# Shaping a nanobody against a bacterial DUF5675 protein

A leucine ends the chain of our target, a bacterial DUF5675 domain-containing protein, and offers a binder a nonpolar side chain on a face built largely from β-strands.

Target sequence: MNFIRVIIARRYEIHQTPGSLYVFDHDRAIANVKTLELPWLNNIRRESCIPPGTYDCERFDHPRMGQCWLLNDVPDRSEIMIHAGNFASGKKVDIEGCIMPGLRFIDINLDGNLDVADSVKAMNILRAILPDKFKLTIL

Starting nanobody: QVQLQESGGGLVQPGGSLRLSCAASGSGFSMEANGWYRQAPGKQRELVAAILGDGSPFYADSVKGRFTISRDNAKNTVYLQMNSLKPEDTAVYYCTALVKGSPGSYWGQGTQVTVSS

Predicted complex (target, then binder):
Amino acid sequence: MNFIRVIIARRYEIHQTPGSLYVFDHDRAIANVKTLELPWLNNIRRESCIPPGTYDCERFDHPRMGQCWLLNDVPDRSEIMIHAGNFASGKKVDIEGCIMPGLRFIDINLDGNLDVADSVKAMNILRAILPDKFKLTIL
Amino acid sequence: QVQLQESGGGLVQPGGSLRLSCAASGSGFSMEANGWYRQAPGKQRELVAAILGDGSPFYADSVKGRFTISRDNAKNTVYLQMNSLKPEDTAVYYCTALVKGSPGSYWGQGTQVTVSS
Repeated sequence: MNFIRVIIARRYEIHQTPGSLYVFDHDRAIANVKTLELPWLNNIRRESCIPPGTYDCERFDHPRMGQCWLLNDVPDRSEIMIHAGNFASGKKVDIEGCIMPGLRFIDINLDGNLDVADSVKAMNILRAILPDKFKLTIL
Repeated sequence: QVQLQESGGGLVQPGGSLRLSCAASGSGFSMEANGWYRQAPGKQRELVAAILGDGSPFYADSVKGRFTISRDNAKNTVYLQMNSLKPEDTAVYYCTALVKGSPGSYWGQGTQVTVSS
């Protein structure tokens, strides 16, 4: 039986929160992708990334986005998911508190803020290796 | 409310060892998860090791097999045993903590580790 753990190590910036997501099977890192979230703004709905902490995640079939993972019991938030998207600040914002994986950071829309690229590819990596339920620790 | 203090850094020759400690102080708290980050000059801060709520450890590939994280819950102290140190391990090392029932994470002020012949 696999012992899967997931960690996001964040870097808090003024306008956004880039990070690195690591997947471990026991003590071995088996994947590493980039993440992008909203800035920390005191957990304000639709404006802030969620608080750091440990969350139970479960696979969720979203009607528009397909398979993603829903984070359970996020304080004062609902429908926080890991799903595809590119932008968290500047000219365009794709999320209201969700976590967007990607393979690299780049300024896609030339607004001076980094975005994530290859988010669908990153999601497909995660879809291939993550179980239906796992614990996510955001540091 | 919670303060983290790193100790144990210093200058060591390649191949040497150091043990970092991160003591948490304050009242009425229980650590849920702990991490060690490092930041070398001109580089971004990176996660080095973490110990999760169930005691499961994580290590970055660059330190696996050389570093060991442990936690003493009775003392609210997290340790990073660093063996077989290399010049590329030179950095300021920061500990972090997630405290049960508290939003956000706590960070220490950092301790310098220098590996040089």

All structures and outcomes here are computed, so they are plausible predictions that no measurement has confirmed. Numbering runs sequentially along each chain and follows no antibody scheme.

That leucine, target L139, initially meets binder Y37, L47 and L98. In the binder's CDR2 loop, L52 and F58 share target I7, while D54 forms a salt bridge with target R5. Each design is compared with the reference, the best design so far. Mutations always belong to the binder.

## 1. E32D

The predicted effect of E32D, in CDR1, is strongly positive. Glutamate both hydrogen-bonds to target T54 and rests against it. Aspartate, one methylene shorter, keeps only the hydrogen bond, and binder Y37 loses contact with target L139. The shorter acid may make the same bond with less flexibility to give up. This design becomes the reference.

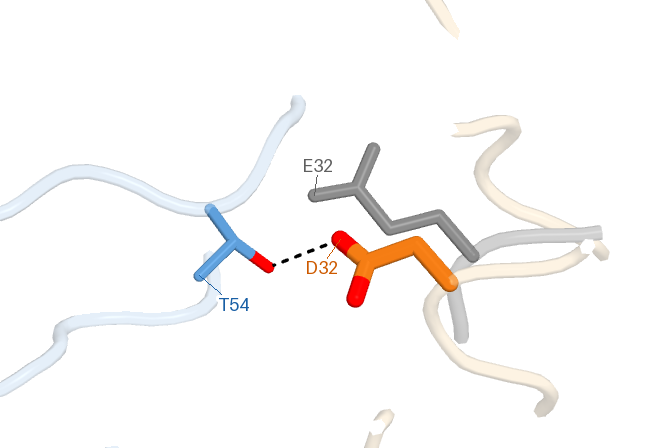
E32D beside target T54, with the old side chain in gray, the new one in orange and the target in blue. The close-ups each come from a single predicted structure, whose polar contacts are dashed; the text follows the consensus of the predictions, so the two can differ.

## 2. P57I+L98R+P103R

With P57I+L98R+P103R, the nanobody is much less likely to bind, by the model, and the mutations are dropped. In the reference, binder L98 covers target P52, G53 and L139, P103 lies against target P51 and P75, and P57 grazes target F24. The variant has no reliable placement. Two new CDR3 charges facing nonpolar surface could be responsible, but no mutation is isolated.

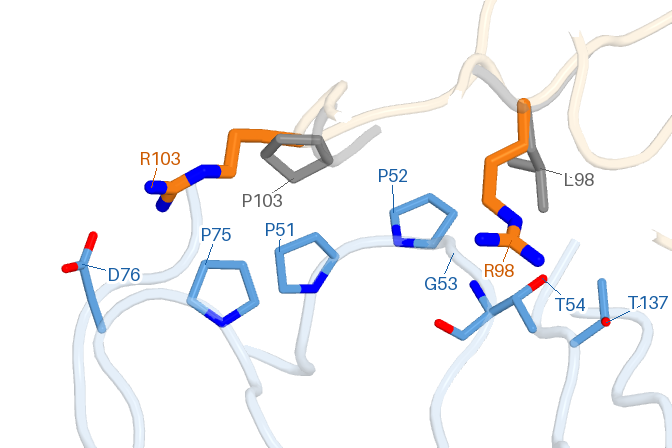
L98R and P103R laid onto the reference pose, near target P51, P52, G53 and P75.

## 3. P103R

P103R alone is predicted to be harmful, so the reference stands. Arginine keeps the contact with target P75, trades P51 for Y55 and hydrogen-bonds to the backbone of D73. The added bond apparently does not repay the loss of proline's packing or rigidity.

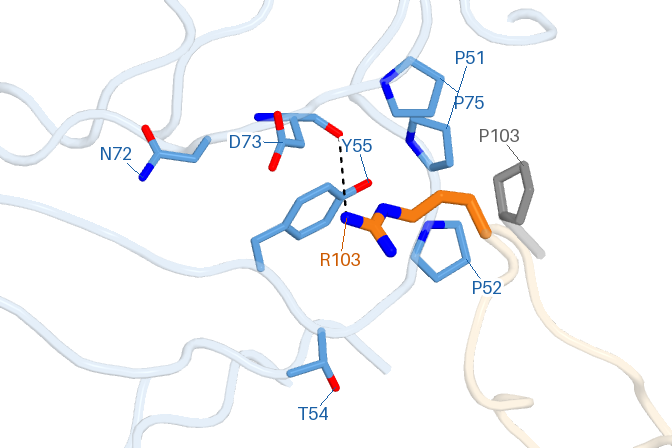
P103R among target P51, Y55, D73 and P75.

## 4. G28T+P57K+P103R

The modelled interface improves with G28T+P57K+P103R, and all three enter the reference. Position 28 makes no lasting contact before or after. Binder K57 brushes target F24, H26 and D27, while R103 only skims the surface around target P51 and P75. Elsewhere, binder Y37 gains target A9 and binder S105 loosens from target P52.

Since P103R alone is unfavorable, the benefit presumably depends on one or both companions, though these light contacts do not show how.

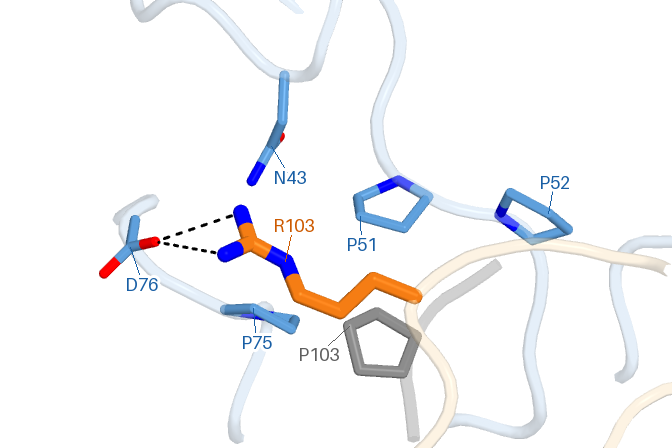
P103R with target N43, P51, P52, P75 and D76.

## 5. K57M+F58M+G104W

K57M+F58M+G104W makes the modelled interaction much weaker and is discarded. Binder F58 spans target I7, Y22 and F24, whereas M58 misses Y22, and M57 has no stable partner. In CDR3, W104 reaches target W40 and its neighbors gain packing on target P51 and P52. Losing the aromatic ring at 58 may outweigh those gains, although replacing a glycine could also strain the loop.

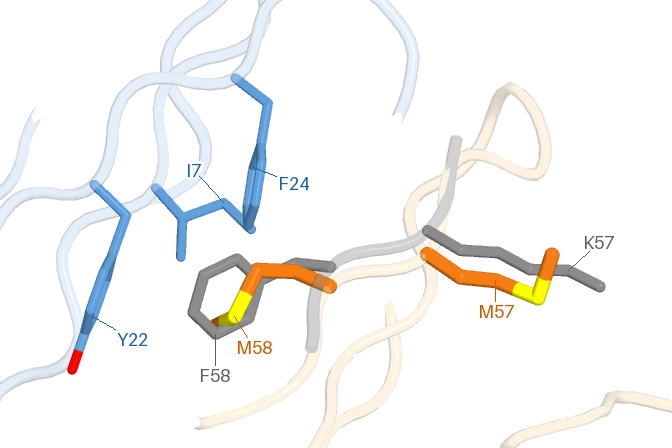
F58M and K57M with target I7, Y22 and F24.

## 6. G53S+K100R+R103Y

G53S+K100R+R103Y is predicted to be harmless but brings no clear gain, leaving the reference unchanged. Binder positions 53 and 100 have no persistent target contact in either form, which may explain their tolerance. Y103 settles against target P51 and P75, a common pairing of aromatic ring and proline, without lifting the design as a whole.

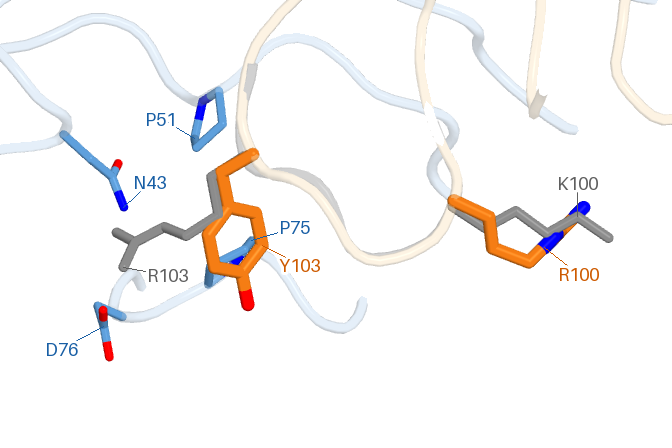
R103Y and K100R with target N43, P51, P75 and D76.

## 7. D32T+F58D+R103P

For D32T+F58D+R103P, the predicted effect is strongly negative, and nothing is kept. The model finds no dependable pose, so only the old contacts can guide us. The design replaces the aspartate bonded to target T54 and puts a charge where F58 covers target I7, Y22 and F24. Either could be costly. Proline at 103 is a less likely cause, since earlier references carry it.

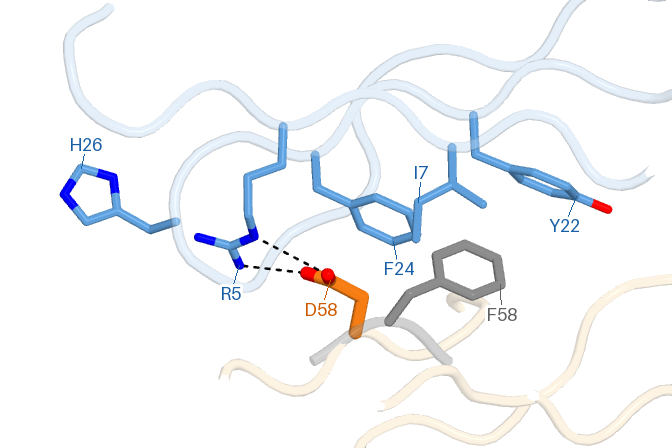
F58D with target R5, I7, Y22, F24 and H26.

## 8. L52I

The modelled interface deteriorates sharply with L52I, so leucine stays. Binder L52 lies against target R5, I7 and T137, and isoleucine loses I7. The two side chains are equal in size, but isoleucine branches closer to the backbone. This suggests that the site reads shape as well as hydrophobicity.

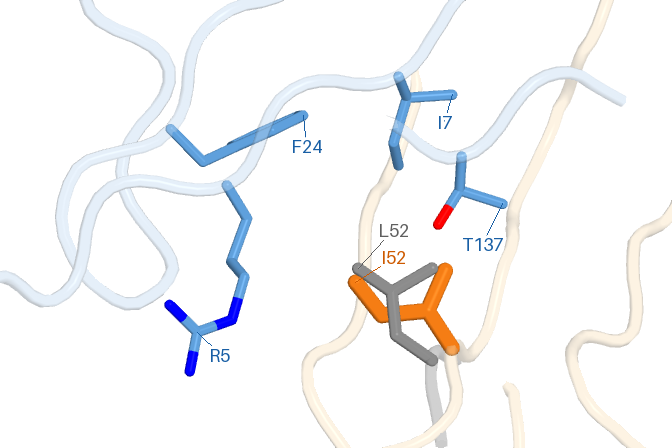
L52I with target R5, I7, F24 and T137.

## 9. S56A+S102P+S105L

S56A+S102P+S105L is predicted to be helpful and becomes the reference. Where binder S105 only grazes target P52, leucine packs against both P52 and L139. A56 remains in light contact near target F24, and P102 has no lasting contact but may stiffen CDR3.

Binder D32 also gains a hydrogen bond to the backbone of target T54, and binder R103 settles on target Y55, while binder Y37 leaves target A9. Better nonpolar coverage is a plausible explanation, but the three mutations cannot be credited separately.

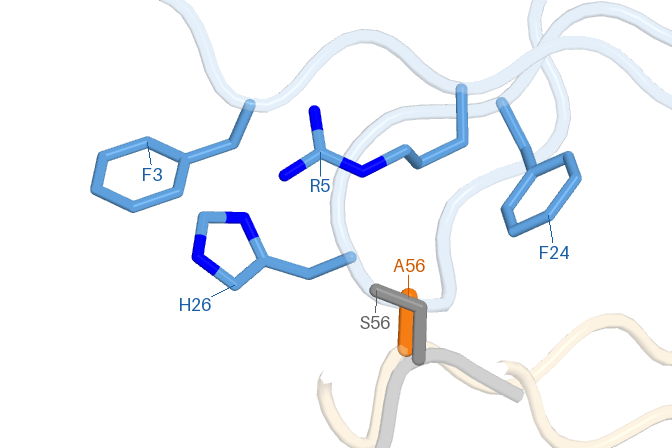
S56A with target F3, R5, F24 and H26.

## 10. D32H+A56N+L98Q

By the model, D32H+A56N+L98Q is far less likely to bind, and the reference holds. No trustworthy pose emerges. Histidine replaces the acid bonded to the side chain and backbone of target T54, and glutamine brings a polar amide to the position covering target P52, G53 and L139. These seem likelier causes than the change at peripheral position 56.

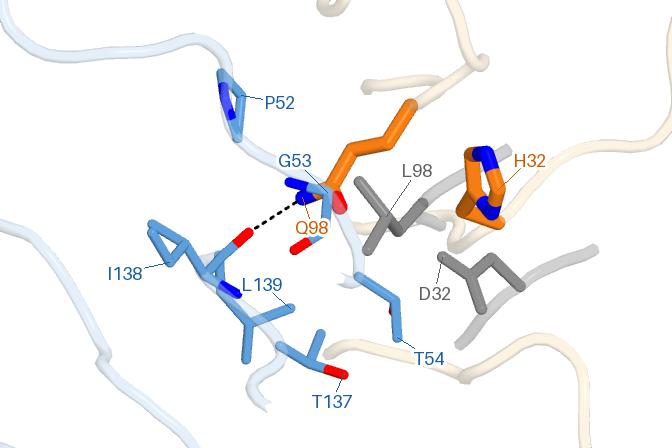
L98Q and D32H with target P52, G53, T54 and L139.

## 11. L52F+L98I+L105H

The modelled interaction gets much weaker with L52F+L98I+L105H, which is set aside. Binder F52 and H105 keep their predecessors' partners, while I98 holds target P52 and L139 but loses G53. So small a change in contacts hardly explains the outcome. Extra bulk at 52, altered branching at 98 or polarity at 105 could each spoil the fit.

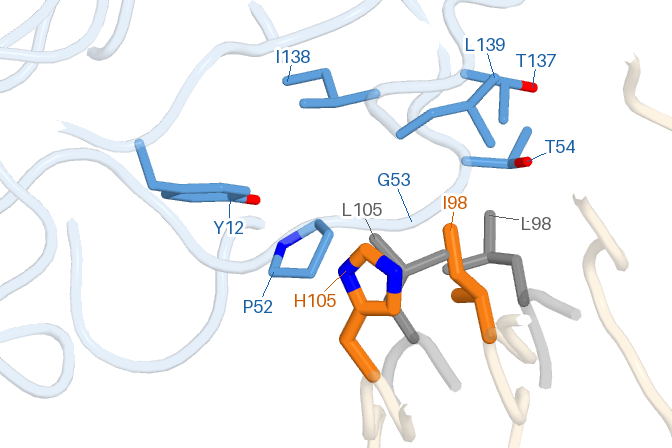
L98I and L105H with target Y12, P52, G53 and L139.

## 12. F58Y+Y59F+R103S

F58Y+Y59F+R103S is predicted to be very harmful and is not carried forward. Binder Y58 retains target Y22 and F24 but loses I7, perhaps because its hydroxyl displaces the ring. F59 gives up a faint contact with target D27, and S103 lacks arginine's packing on target Y55 and P75. Binder D32 also loses its bond to the target backbone, so the cost may be spread across the interface.

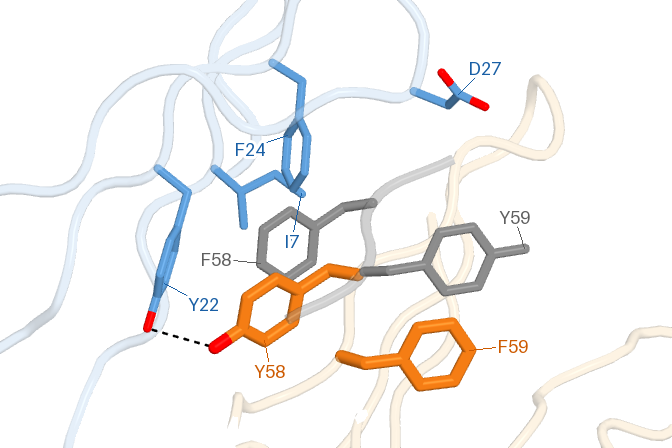
F58Y and Y59F with target I7, Y22, F24 and D27.

## 13. L52F

On its own, L52F has a strongly negative predicted effect, and the reference keeps leucine. Phenylalanine still meets target R5, I7 and T137, so the contacts do not explain the result. Its flat, larger ring may fit the space poorly. This mutation could account for much of the loss in design 11, leaving the roles of its companions there uncertain.

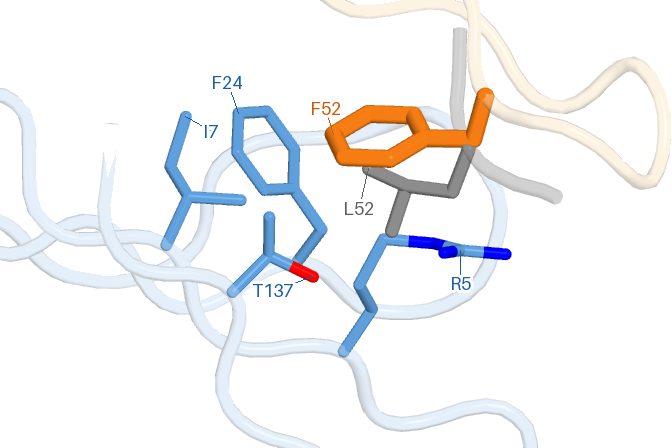
L52F with target R5, I7, F24 and T137.

## 14. D32E+L98I+R103S

With D32E+L98I+R103S, the modelled interface deteriorates greatly, and the reference is retained. Binder E32 makes neither hydrogen bond to target T54, I98 again misses target G53, and S103 leaves target Y55 and P75 for a glancing contact with W40.

The whole nanobody shifts: its L105 reaches target Y12, but its L52 comes off target R5 and I7. Mutations in CDR1 and CDR3 can thus disturb an unchanged CDR2.

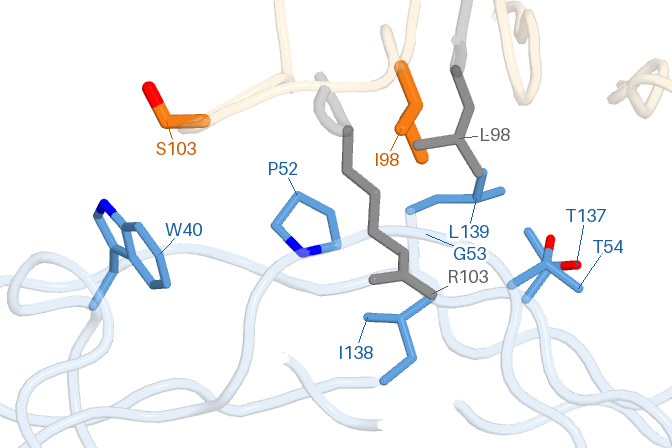
L98I and R103S with target W40, P52, G53 and L139.

## 15. N34T+L52F+R103Y

N34T+L52F+R103Y leaves the nanobody much less likely to bind, by the model, and is rejected. Position 34 has no regular target partner either way, and F52 keeps leucine's neighbors. Y103 disengages from target Y55 and P75, and binder D32 loses its bond to the backbone of target T54. L52F is damaging alone, and the other mutations evidently do not rescue it.

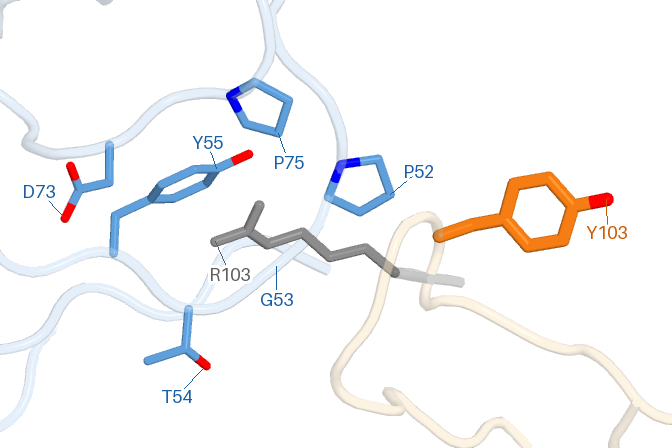
R103Y with target P52, T54, Y55 and P75.

## 16. D32N+R103K+L105S

The predicted effect of D32N+R103K+L105S is negative, so it is not adopted. Asparagine resembles aspartate in shape but is neutral, and it makes neither hydrogen bond to target T54. Binder K103 keeps its charge yet leaves target Y55 and P75, only brushing W40 and P52. S105 holds target P52 but no longer reaches L139. Any of these losses may contribute.

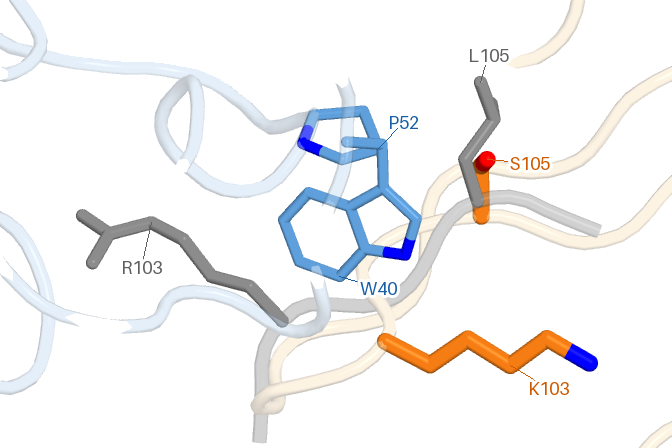
R103K and L105S near target W40 and P52, with the old binder laid onto the new pose.

## What this target wants from a binder

The best design overall is design 9, which carries G28T+E32D+S56A+P57K+S102P+P103R+S105L. By the model, it is far more likely to bind than the starting nanobody, and its interface is predicted with confidence.

Final nanobody: QVQLQESGGGLVQPGGSLRLSCAASGSTFSMDANGWYRQAPGKQRELVAAILGDGAKFYADSVKGRFTISRDNAKNTVYLQMNSLKPEDTAVYYCTALVKGPRGLYWGQGTQVTVSS

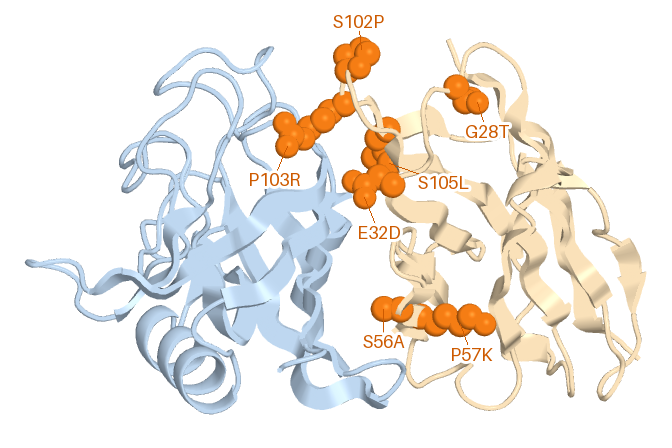
The final complex, with the target in pale blue, the binder in pale orange and side chains that differ from the start as orange spheres.

The predictions favor closely fitted nonpolar side chains on two patches. Around target I7, they favor leucine at binder position 52 and phenylalanine at 58. Around target P52 and L139, they favor leucines at 98 and 105. The evidence is cleanest at 52, because the other positions change only in combinations.

At binder position 32, the preferred side chain is aspartate, a short acid that hydrogen-bonds to target T54. Position 103 depends more on context: arginine ends up against target Y55 and P75, but proline and tyrosine also appear in competitive designs. Binder Q44, L47, D54 and K64 meet target R11, the A9 and L139 pair, R5 and the D27 backbone, respectively, though no mutation tests their importance.

The predictions argue against isoleucine or phenylalanine at 52 and, less directly, against charged or polar replacements at 58 and 98. Every design that gives up D32, F58 or L98 fares worse, even when the replacement looks conservative.